# A nanobody against a nuclear transport factor 2 family protein

A protein surface built largely from β-strands poses an awkward chemical problem. Apolar side chains lie among charged and polar groups, and a binder must cover the former while replacing the hydrogen bonds to water that it takes from the latter. Here the surface belongs to a nuclear transport factor 2 family protein from Alphaproteobacteria, and the binder is a 126-residue nanobody. All structures and outcomes below are model predictions, untested by experiment.

Target sequence: MSLKHSFAQLKAQGYDHSDIHEIKACITGADTAWAGMKFTRLTAAGTPLPPKDRASGYDLKKFEDGWRIVKLTGADAGKPLVCPVAQ

Starting nanobody: QVQLQESGGGLVAAGGSLRLSCAASGNIDLILYMGWYRQAPGKERELVASIFLGIGTHYADSVKGRFTISRDNAKNTVYLAMASLKPEDTAVYYCAAKVLGPGQVEVTLTEDNLYWGQGTQVTVSS

The predicted pose of the binder on its target:
């Protein structure tokens, strides 16, 4: 499912914005990195859309014009954000 | 050692437009998050708009549809295009960022450890 379709589905559920509680980032190679966040999705009224605790993860690669996300890796909201151990 | 420098503030009539810029410099390898916050006299600082890794944007309800955040990764610069300005938008606007610096292999950032700019005044006259 594309990010565009996923966003449209979230808006239909009342999604308005996210509250980001934590970000972790790690260098994983010479031109690679990982980043993760913990967040809550909220309606316009500030009401959480369940589940209240969410996490996401991203592989990044450095290109000549900057860093870009190259993969969505996910993360476990019930555990601390952890850098990938493989280098 | 990260420096954020805002520019583009000023006095504008209601209904007008401004474009704020925030240039990040210093020990930066990766910018994870950039945001615009504002603080009006006697009020607490509030998030106006933010961008996470160029894929996630957020806007406060009071500015949705009128303000647009964007990011130029090559220049480490974030912009806030403000249109249809109202007197209620009068505030000092601050840029904030969460970054990973060179030589850092890992960083954990929370809301209370953002880097902050010095702020730029936006005044909207009626």
């Amino acid at each position: 499912m594309s990010l565009k379709h996923s966003f449209a589905q979230l808006k239909a559920q009342g999604y308005d914005h996210s509250d980001i509680h934590e970000i972790k980032a790690c260098i994983t190679g010479a031109d690679t990195a990982w980043a993760g966040m913990k967040f809550t999705r909220l309606t316009a009224a500030g009401t959480p859309l369940p589940p209240k605790d969410r996490a996401s993860g991203y592989d990044l690669k450095k290109f000549e014009d900057g860093w870009r996300i190259v993969k969505l890796t996910g993360a476990d909201a019930g555990k601390p954000l952890v850098c990938p151990v493989a280098q | 050692q990260v420096q954020l420098q805002e520019s583009g503030g000023g006095l504008v009539a209601a209904g007008g437009s401004l474009r704020l810029s925030c240039a990040a410099s210093g020990n930066i390898d990766l910018i994870l998050y950039m945001g615009w916050y504002r603080q009006a006299p006697g009020k607490e600082r509030e998030l106006v708009a933010s961008i996470f890794l160029g894929i996630g944007t957020h806007y406060a309800d009071s500015v949705k549809g009128r303000f647009t955040i964007s990011r130029d990764n090559a220049k480490n610069t974030v912009y806030l295009a403000m249109a249809s300005l109202k007197p209620e938008d009068t505030a000092v606007y601050y840029c904030a960022a969460k970054v990973l610096g060179p030589g850092q292999v890992e960083v954990t950032l929370t809301e209370d450890n953002l880097y902050w700019g010095q702020g730029t005044q936006v005044t909207v006259s009626s």

Numbering runs sequentially along each chain and follows no antibody scheme. Mutations are always in the nanobody, and each mutant is compared with the parent sequence, meaning the best design up to that point.

## CDR3 and CDR2

The first mutant combines p.Lys98Ala and p.Val105Lys in CDR3. The starting design has no reliable docked position, so neither old residue has assignable contacts. Under these mutations, the interface is predicted to become stronger, and both are kept. Lys105 forms a main-chain hydrogen bond with target Ile27, while Ala98 has no consistent partner. That bond needs no particular side chain, and the credit cannot be divided between the mutations.

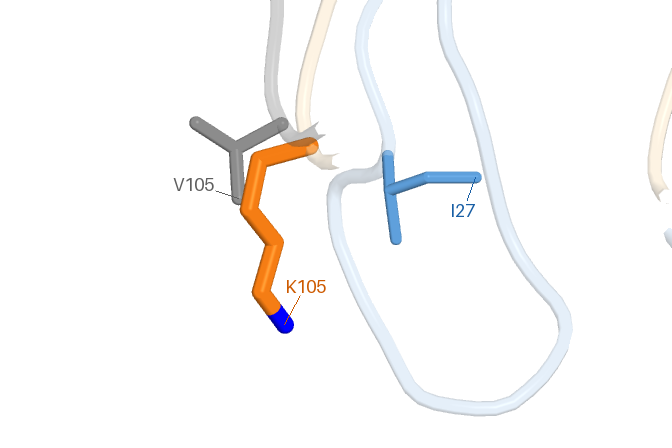
The p.Val105Lys site near target Ile27, with the old side chain gray, the new one orange and target residues blue. These views use one predicted model apiece and draw its polar contacts as dashes; the text follows the consensus of the predictions, so the two can differ.

In CDR2, p.His58Asn replaces a histidine that only grazes target Ser18 and Asp19. Once it is made, the modelled interaction is strengthened, and Asn58 joins the parent sequence. It hydrogen-bonds to the backbone of target Ser18, probably because the compact amide can reach a geometry that the ring cannot.

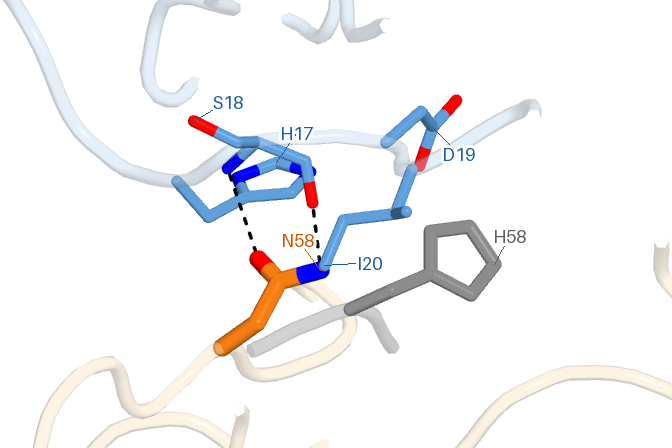
The p.His58Asn site with target His17, Ser18, Asp19 and Ile20.

## CDR1 and its flanking loops

The pair p.Leu30Ile and p.Leu32Trp alters CDR1, where Leu30 rests on target Leu60 and Trp67, and Leu32 on target Ala25. Versus the parent sequence, this mutant is predicted to be much the weaker binder. No reliable docking remains. Branching close to the backbone at 30 or the bulky indole at 32 could each disturb a close fit.

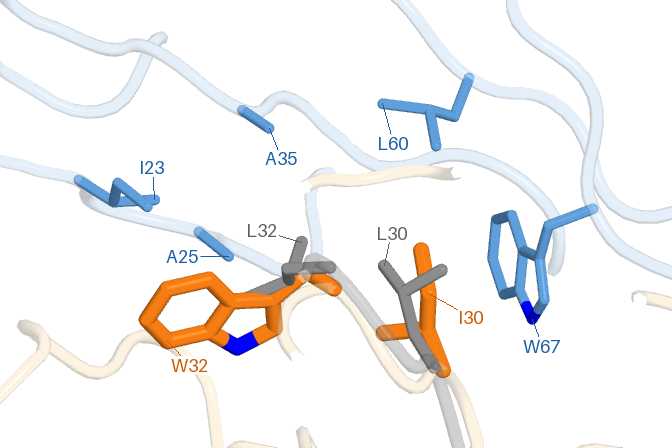
The p.Leu30Ile and p.Leu32Trp sites with target Ile23, Ala25, Ala35, Leu60 and Trp67.

With p.Leu30Tyr, the same leucine on target Leu60 and Trp67 changes alongside p.Tyr59Phe, at a CDR2 residue that brushes target His17. These leave the nanobody a far weaker binder in the prediction. Again the complex is poorly defined. I suspect the large, polar-tipped ring at 30, since Tyr59 contributes little contact, but the two are not separated.

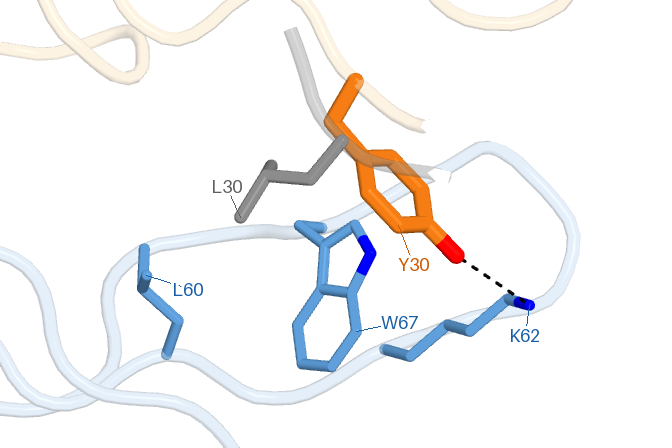
The p.Leu30Tyr site with target Leu60, Lys62 and Trp67.

Next, p.Val107Tyr and p.Leu109Val change CDR3 residues whose backbones pair with target Ala25 and Ile23, respectively. Under this pair, the computed interface becomes weaker. Both backbone bonds survive, and Val109 adds packing on target Ile23. However, binder Lys64 loses target His17, and binder Glu106 shifts from target Cys26 to Lys24. The new side chains may change how the nanobody sits despite the intact pairing.

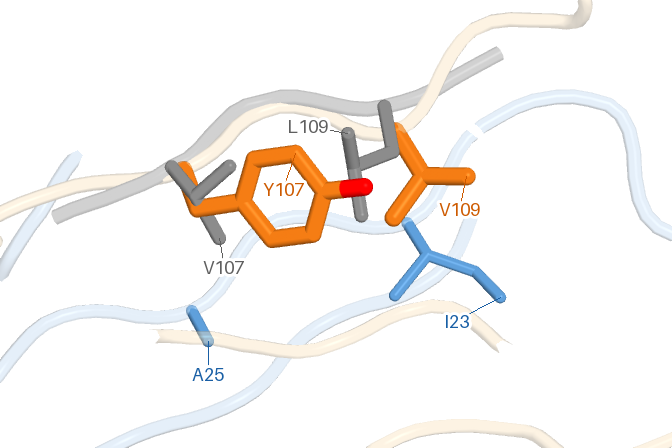
The p.Val107Tyr and p.Leu109Val sites with target Ile23 and Ala25.

The single mutation p.Leu53Ala shortens a CDR2 side chain lying against target Leu60 and Ile69. Once it is trimmed, the predicted interaction is severely undermined. The model no longer places the nanobody with confidence, suggesting that the leucine is a hydrophobic anchor for which a methyl group is too short.

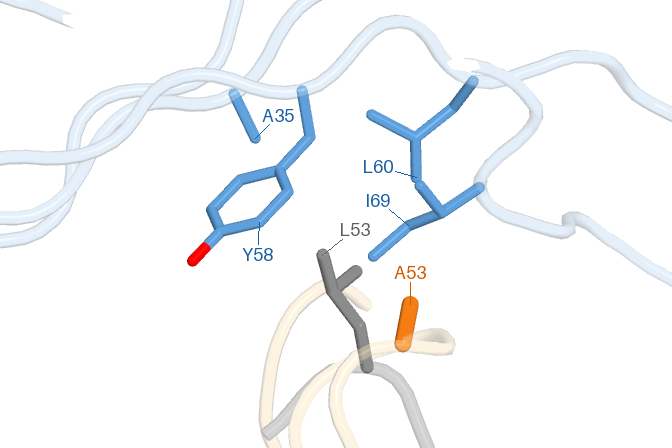
The p.Leu53Ala site with target Ala35, Tyr58, Leu60 and Ile69.

In CDR3, p.Leu100Ile swaps a leucine touching target Ile27 for its isomer. Versus the parent sequence, this is expected to be the weaker binder. Ile100 reaches both target Ala25 and Ile27, but binder Asp29 loses its salt bridge to target Lys62, and binder Lys64 loses target His17. The local gain may come at the cost of fit elsewhere.

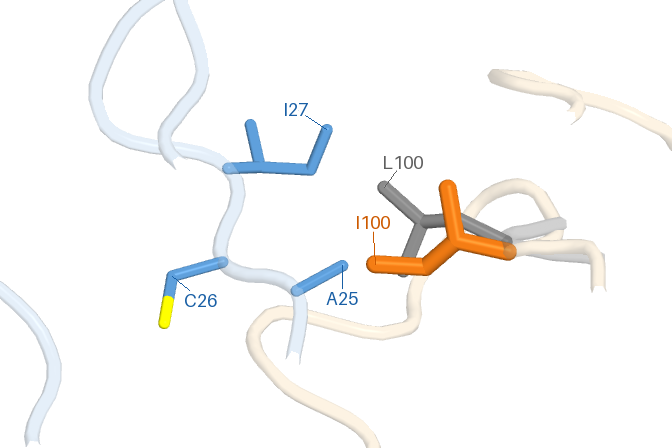
The p.Leu100Ile site with target Ala25, Cys26 and Ile27.

Another mutant joins p.Leu30Met, over target Leu60 and Trp67, with p.Leu100Val, over target Ile27. These leave the nanobody about as good a binder in the model, and the parent sequence stays. Both new residues keep the old partners, although binder Lys64 again loses target His17. Flexible methionine plausibly adapts to the leucine's space. Valine branches as isoleucine does, so branching alone cannot explain the previous result.

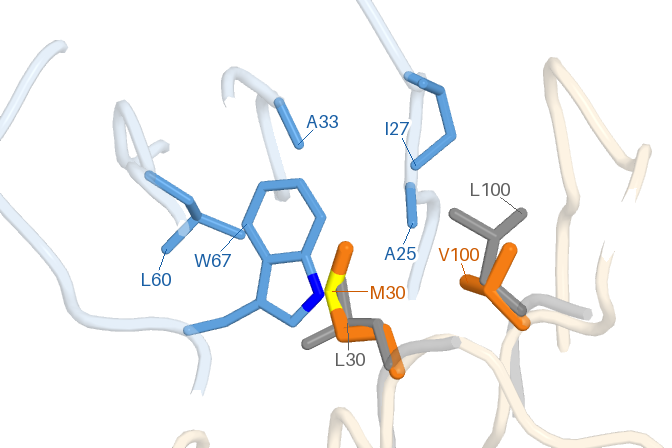
The p.Leu30Met and p.Leu100Val sites with target Ala25, Ile27, Ala33, Leu60 and Trp67.

The mutation p.Ala98Asn revisits a CDR3 position with no persistent target contact. Under it, the predicted interface becomes far weaker. The docking turns uncertain, which direct contacts do not explain. Since the poorly docked starting design has lysine here, a small apolar residue may be needed to support the loop.

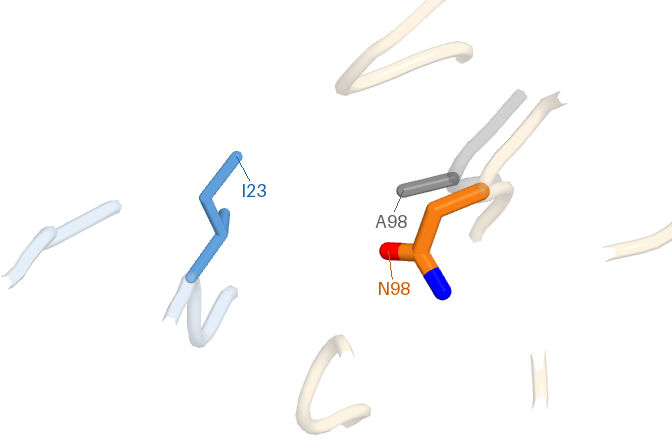
The p.Ala98Asn site near target Ile23.

Now p.Asp29Leu is paired with p.Glu111Pro. In CDR1, Asp29 forms a salt bridge with target Lys62 and hydrogen-bonds to target Trp67 through both side chain and backbone, while Glu111 in CDR3 has no regular partner. Once both are changed, the computed interaction is strengthened, and they are carried forward. Leu29 keeps the backbone bond and packs against target Ile27 and Trp67, and Pro111 lightly meets target Ile20 and His21. Binder Lys64 trades target His17 for the Asp16 backbone. Apolar burial may outweigh the salt bridge, or proline may stiffen CDR3.

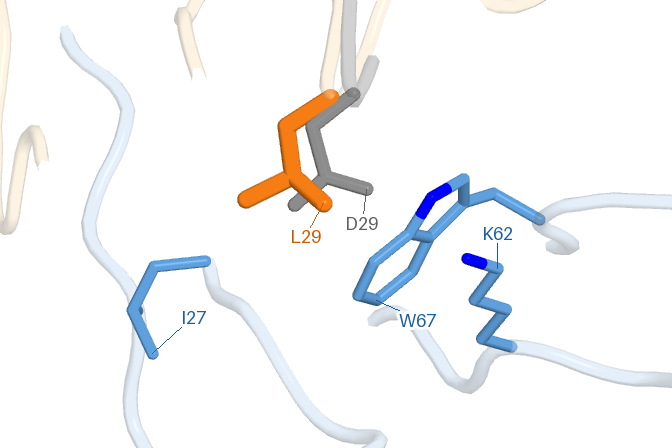
The p.Asp29Leu site with target Ile27, Lys62 and Trp67.

## Around target Tyr58, Leu60 and Trp67

The mutation p.Leu30Met returns, this time with p.Leu53Tyr. Leu30 covers target Leu60 and Trp67, and Leu53 now touches target Tyr58, Leu60 and Ile69. Versus the parent sequence, this mutant is modelled as a much weaker binder. Tyr53 instead packs on target Trp67 and hydrogen-bonds to its backbone, and neither new residue covers target Leu60. Methionine was tolerated in an earlier background, so a poorly fitting tyrosine is the likelier cause.

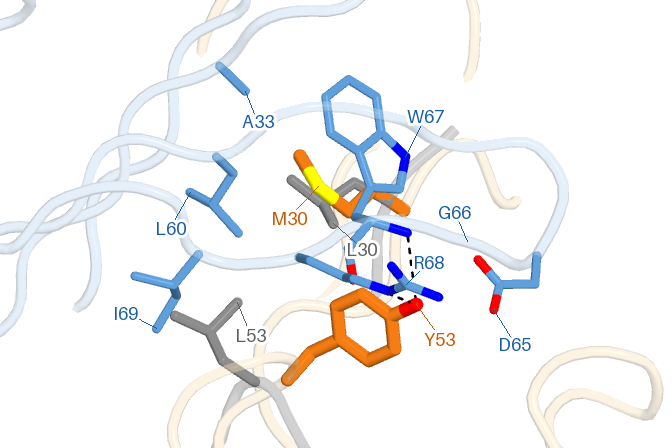
The p.Leu30Met and p.Leu53Tyr sites with target Leu60, Trp67, Ile69 and neighboring residues.

The pair p.Phe52Val and p.Pro111Val replaces a CDR2 ring spanning target Ile23, Met37 and Tyr58, and the proline near target Ile20 and His21. It leaves the nanobody a weaker predicted binder. Val52 touches target Ile20 and Met37 but misses Ile23 and Tyr58, Val111 finds no lasting partner, and binder Lys64 loses target Asp16. Valine is probably too small to replace the ring, though losing proline may also matter.

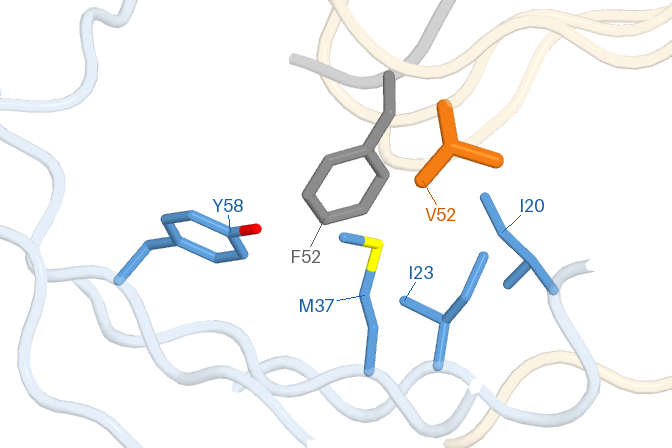
The p.Phe52Val site with target Ile20, Ile23, Met37 and Tyr58.

With p.Leu30Trp and p.Val107Phe, aromatics replace the leucine on target Leu60 and Trp67 and the valine paired with target Ala25. Under these mutations, the modelled interface becomes much weaker. Phe107 retains the backbone bond, and Trp30 extends its contacts to target Ala25, Ile27 and Ala33. Yet binder Leu29 loses its hydrogen bond and packing with target Trp67, and binder Leu32 loses target Ile23. The indole seems to gain its contacts by displacing its neighbors.

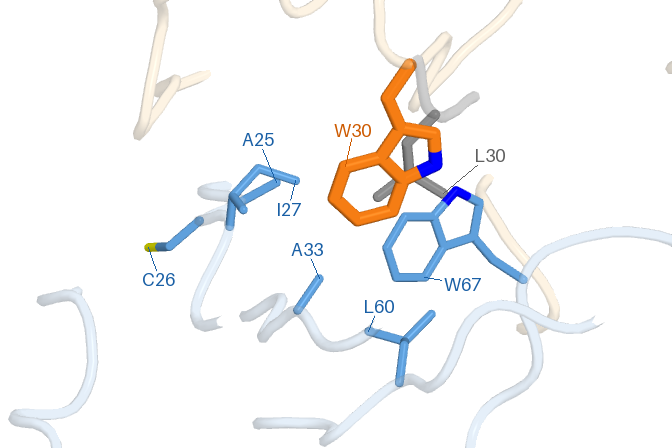
The p.Leu30Trp site with target Ala25, Cys26, Ile27, Ala33, Leu60 and Trp67.

On its own, p.Leu32Asn makes a polar residue of the CDR1 leucine now packed against target Ile23 and Ala25. Once it is made, the interaction is predicted to be badly undermined. Asn32 hydrogen-bonds to the backbone of target Lys24 but gives up that packing, and binder Leu29 no longer packs on target Trp67. The new bond apparently cannot pay for placing an amide among apolar groups.

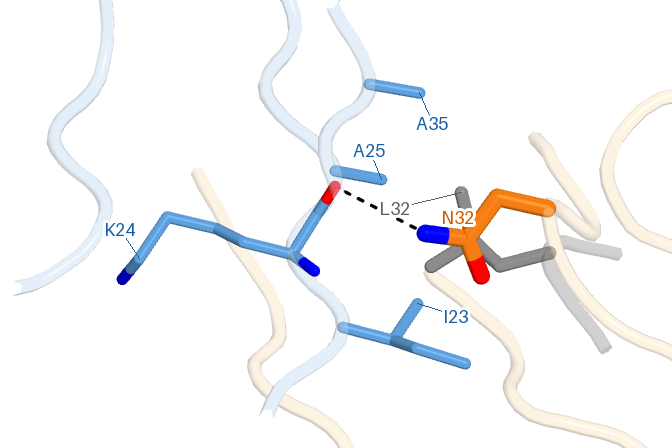
The p.Leu32Asn site with target Ile23, Lys24, Ala25 and Ala35.

The reversion p.Leu29Asp, at the leucine on target Ile27 and Trp67, comes with p.Leu53Gly, at the leucine on target Tyr58, Leu60 and Ile69. Versus the parent sequence, this is expected to be by far the weaker binder. The salt bridge to target Lys62 returns, but Gly53 scarcely reaches target Ile69, and binder Leu30 loses target Leu60. As with alanine, an emptied position 53 probably accounts for much of the loss.

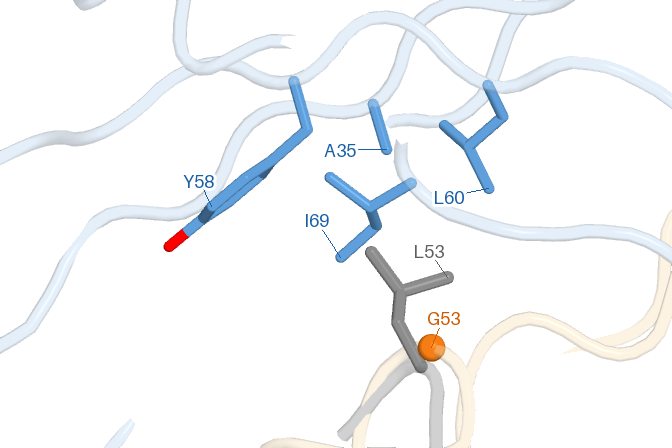
The p.Leu53Gly site with target Ala35, Tyr58, Leu60 and Ile69.

The mutations p.Gly56Ile in CDR2 and p.Leu114Tyr in CDR3 affect positions without stable target contacts. Together they leave the nanobody a stronger binder in the prediction, and both enter the parent sequence. Ile56 packs against target Tyr58, while Tyr114 skims target Ile20 and Ile23. Binder Leu53, Asp61 and Pro111 gain packing on target Ala35, Asp16 and His21, respectively, although binder Leu29 and Lys64 lose some. Widening the apolar footprint plausibly helps, but neither mutation is tested alone.

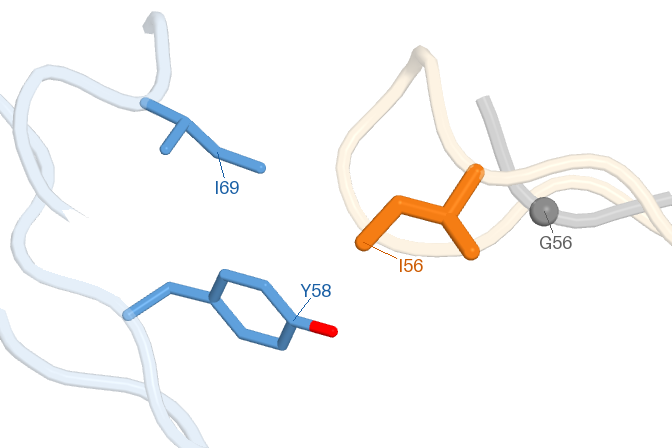
The p.Gly56Ile site with target Tyr58 and Ile69.

## Along target Ile20 to Ile27

In the next mutant, p.Tyr33Phe removes the hydroxyl from a CDR1 ring lying on target Ile20 and Ile23, and p.Leu53Ser shortens the leucine on target Ala35, Tyr58, Leu60 and Ile69. Under the pair, the computed interface becomes weaker. Phe33 keeps both partners, whereas Ser53 retains only Ile69, which again points to position 53. The contacts do not explain why this loss is milder than those with alanine or glycine, though the backgrounds differ.

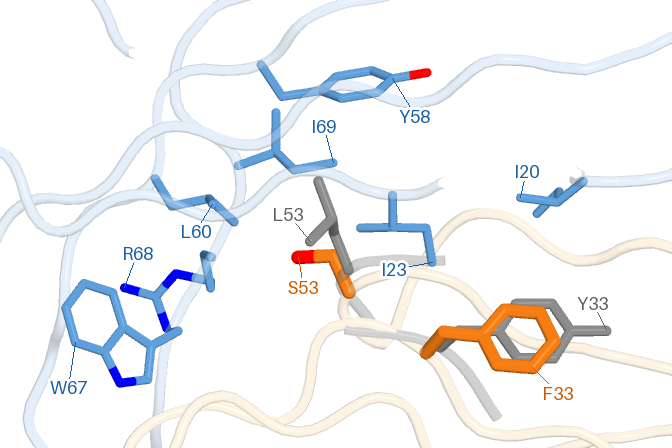
The p.Tyr33Phe and p.Leu53Ser sites with target Ile20, Ile23, Tyr58, Leu60 and Ile69.

The pair p.Leu30Phe and p.Leu32Tyr enlarges the CDR1 leucines on target Leu60 and Trp67 and on target Ile23 and Ala25. Once both are made, the modelled interaction is greatly undermined. The rings keep those partners and Tyr32 adds target Lys24, but binder Leu29 loses its backbone bond to target Trp67. As with Trp30, extra bulk may push the loop out of position.

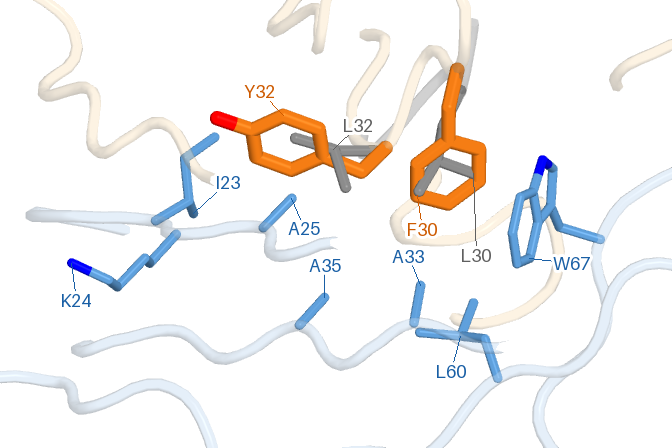
The p.Leu30Phe and p.Leu32Tyr sites with target Ile23, Lys24, Ala25, Leu60 and Trp67.

In CDR3, p.Pro102Lys changes a residue with no sustained target contact, and p.Lys105Thr changes the one backbone-bonded to target Ile27. Versus the parent sequence, this mutant is predicted to be about as good a binder, and it is not adopted. Lys102 finds no partner and Thr105 keeps the bond, suggesting that the main chain does the work at 105.

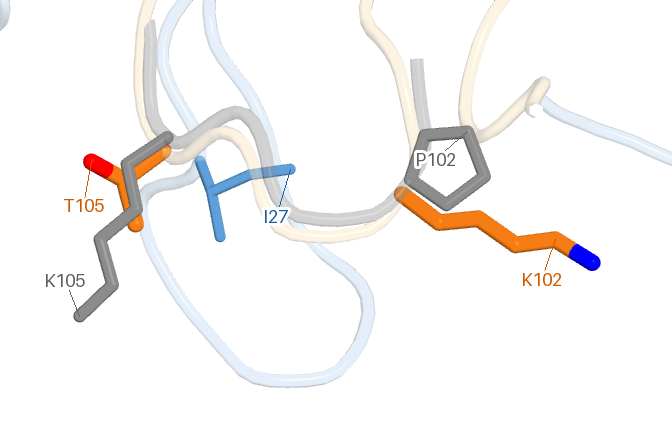
The p.Pro102Lys and p.Lys105Thr sites near target Ile27.

## The assembled interface

The best design carries p.Asp29Leu, p.Gly56Ile, p.His58Asn, p.Lys98Ala, p.Val105Lys, p.Glu111Pro and p.Leu114Tyr. It has a confidently modelled interface and is predicted to bind far better than the starting nanobody.

Final sequence: QVQLQESGGGLVAAGGSLRLSCAASGNILLILYMGWYRQAPGKERELVASIFLGIITNYADSVKGRFTISRDNAKNTVYLAMASLKPEDTAVYYCAAAVLGPGQKEVTLTPDNYYWGQGTQVTVSS

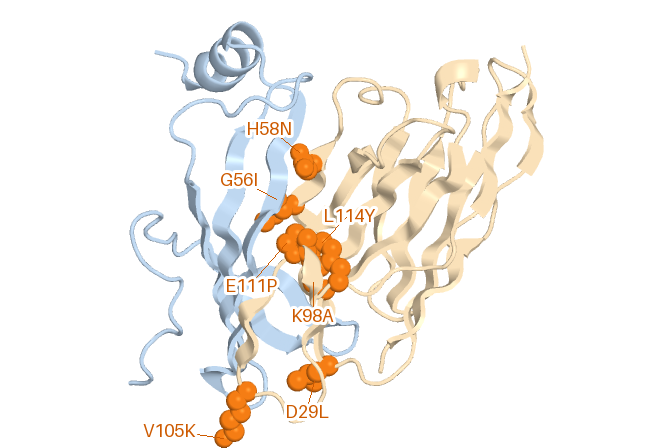
The final complex, with the target pale blue, the nanobody pale orange and side chains that differ from the start as orange spheres.

The predictions favor a binder that lays a strand alongside the target and fits apolar side chains closely beside it. Binder positions 105, 107 and 109 pair through their backbones with target Ile27, Ala25 and Ile23. Position 105 accepts lysine or threonine, whereas both mutants with an aromatic at 107 fare worse.

The core favors leucine at binder positions 30, 32 and 53, covering target Ile23, Ala25, Ala35, Tyr58, Leu60, Trp67 and Ile69. Rings at binder positions 33 and 52 cover target Ile20 and Ile23, and binder Leu29, Ile56 and Leu100 extend the packing. The polar contacts include binder Asn58 with the target Ser18 backbone, and salt bridges from binder Asp61 and Glu106 to target Lys11 and Lys24.

The predictions argue against aromatics at binder positions 30 and 32, a polar residue at 32, shrinking or enlarging Leu53, and replacing Ala98 with asparagine. They favor added contacts mainly where the existing hydrophobic fit and backbone hydrogen bonds are preserved.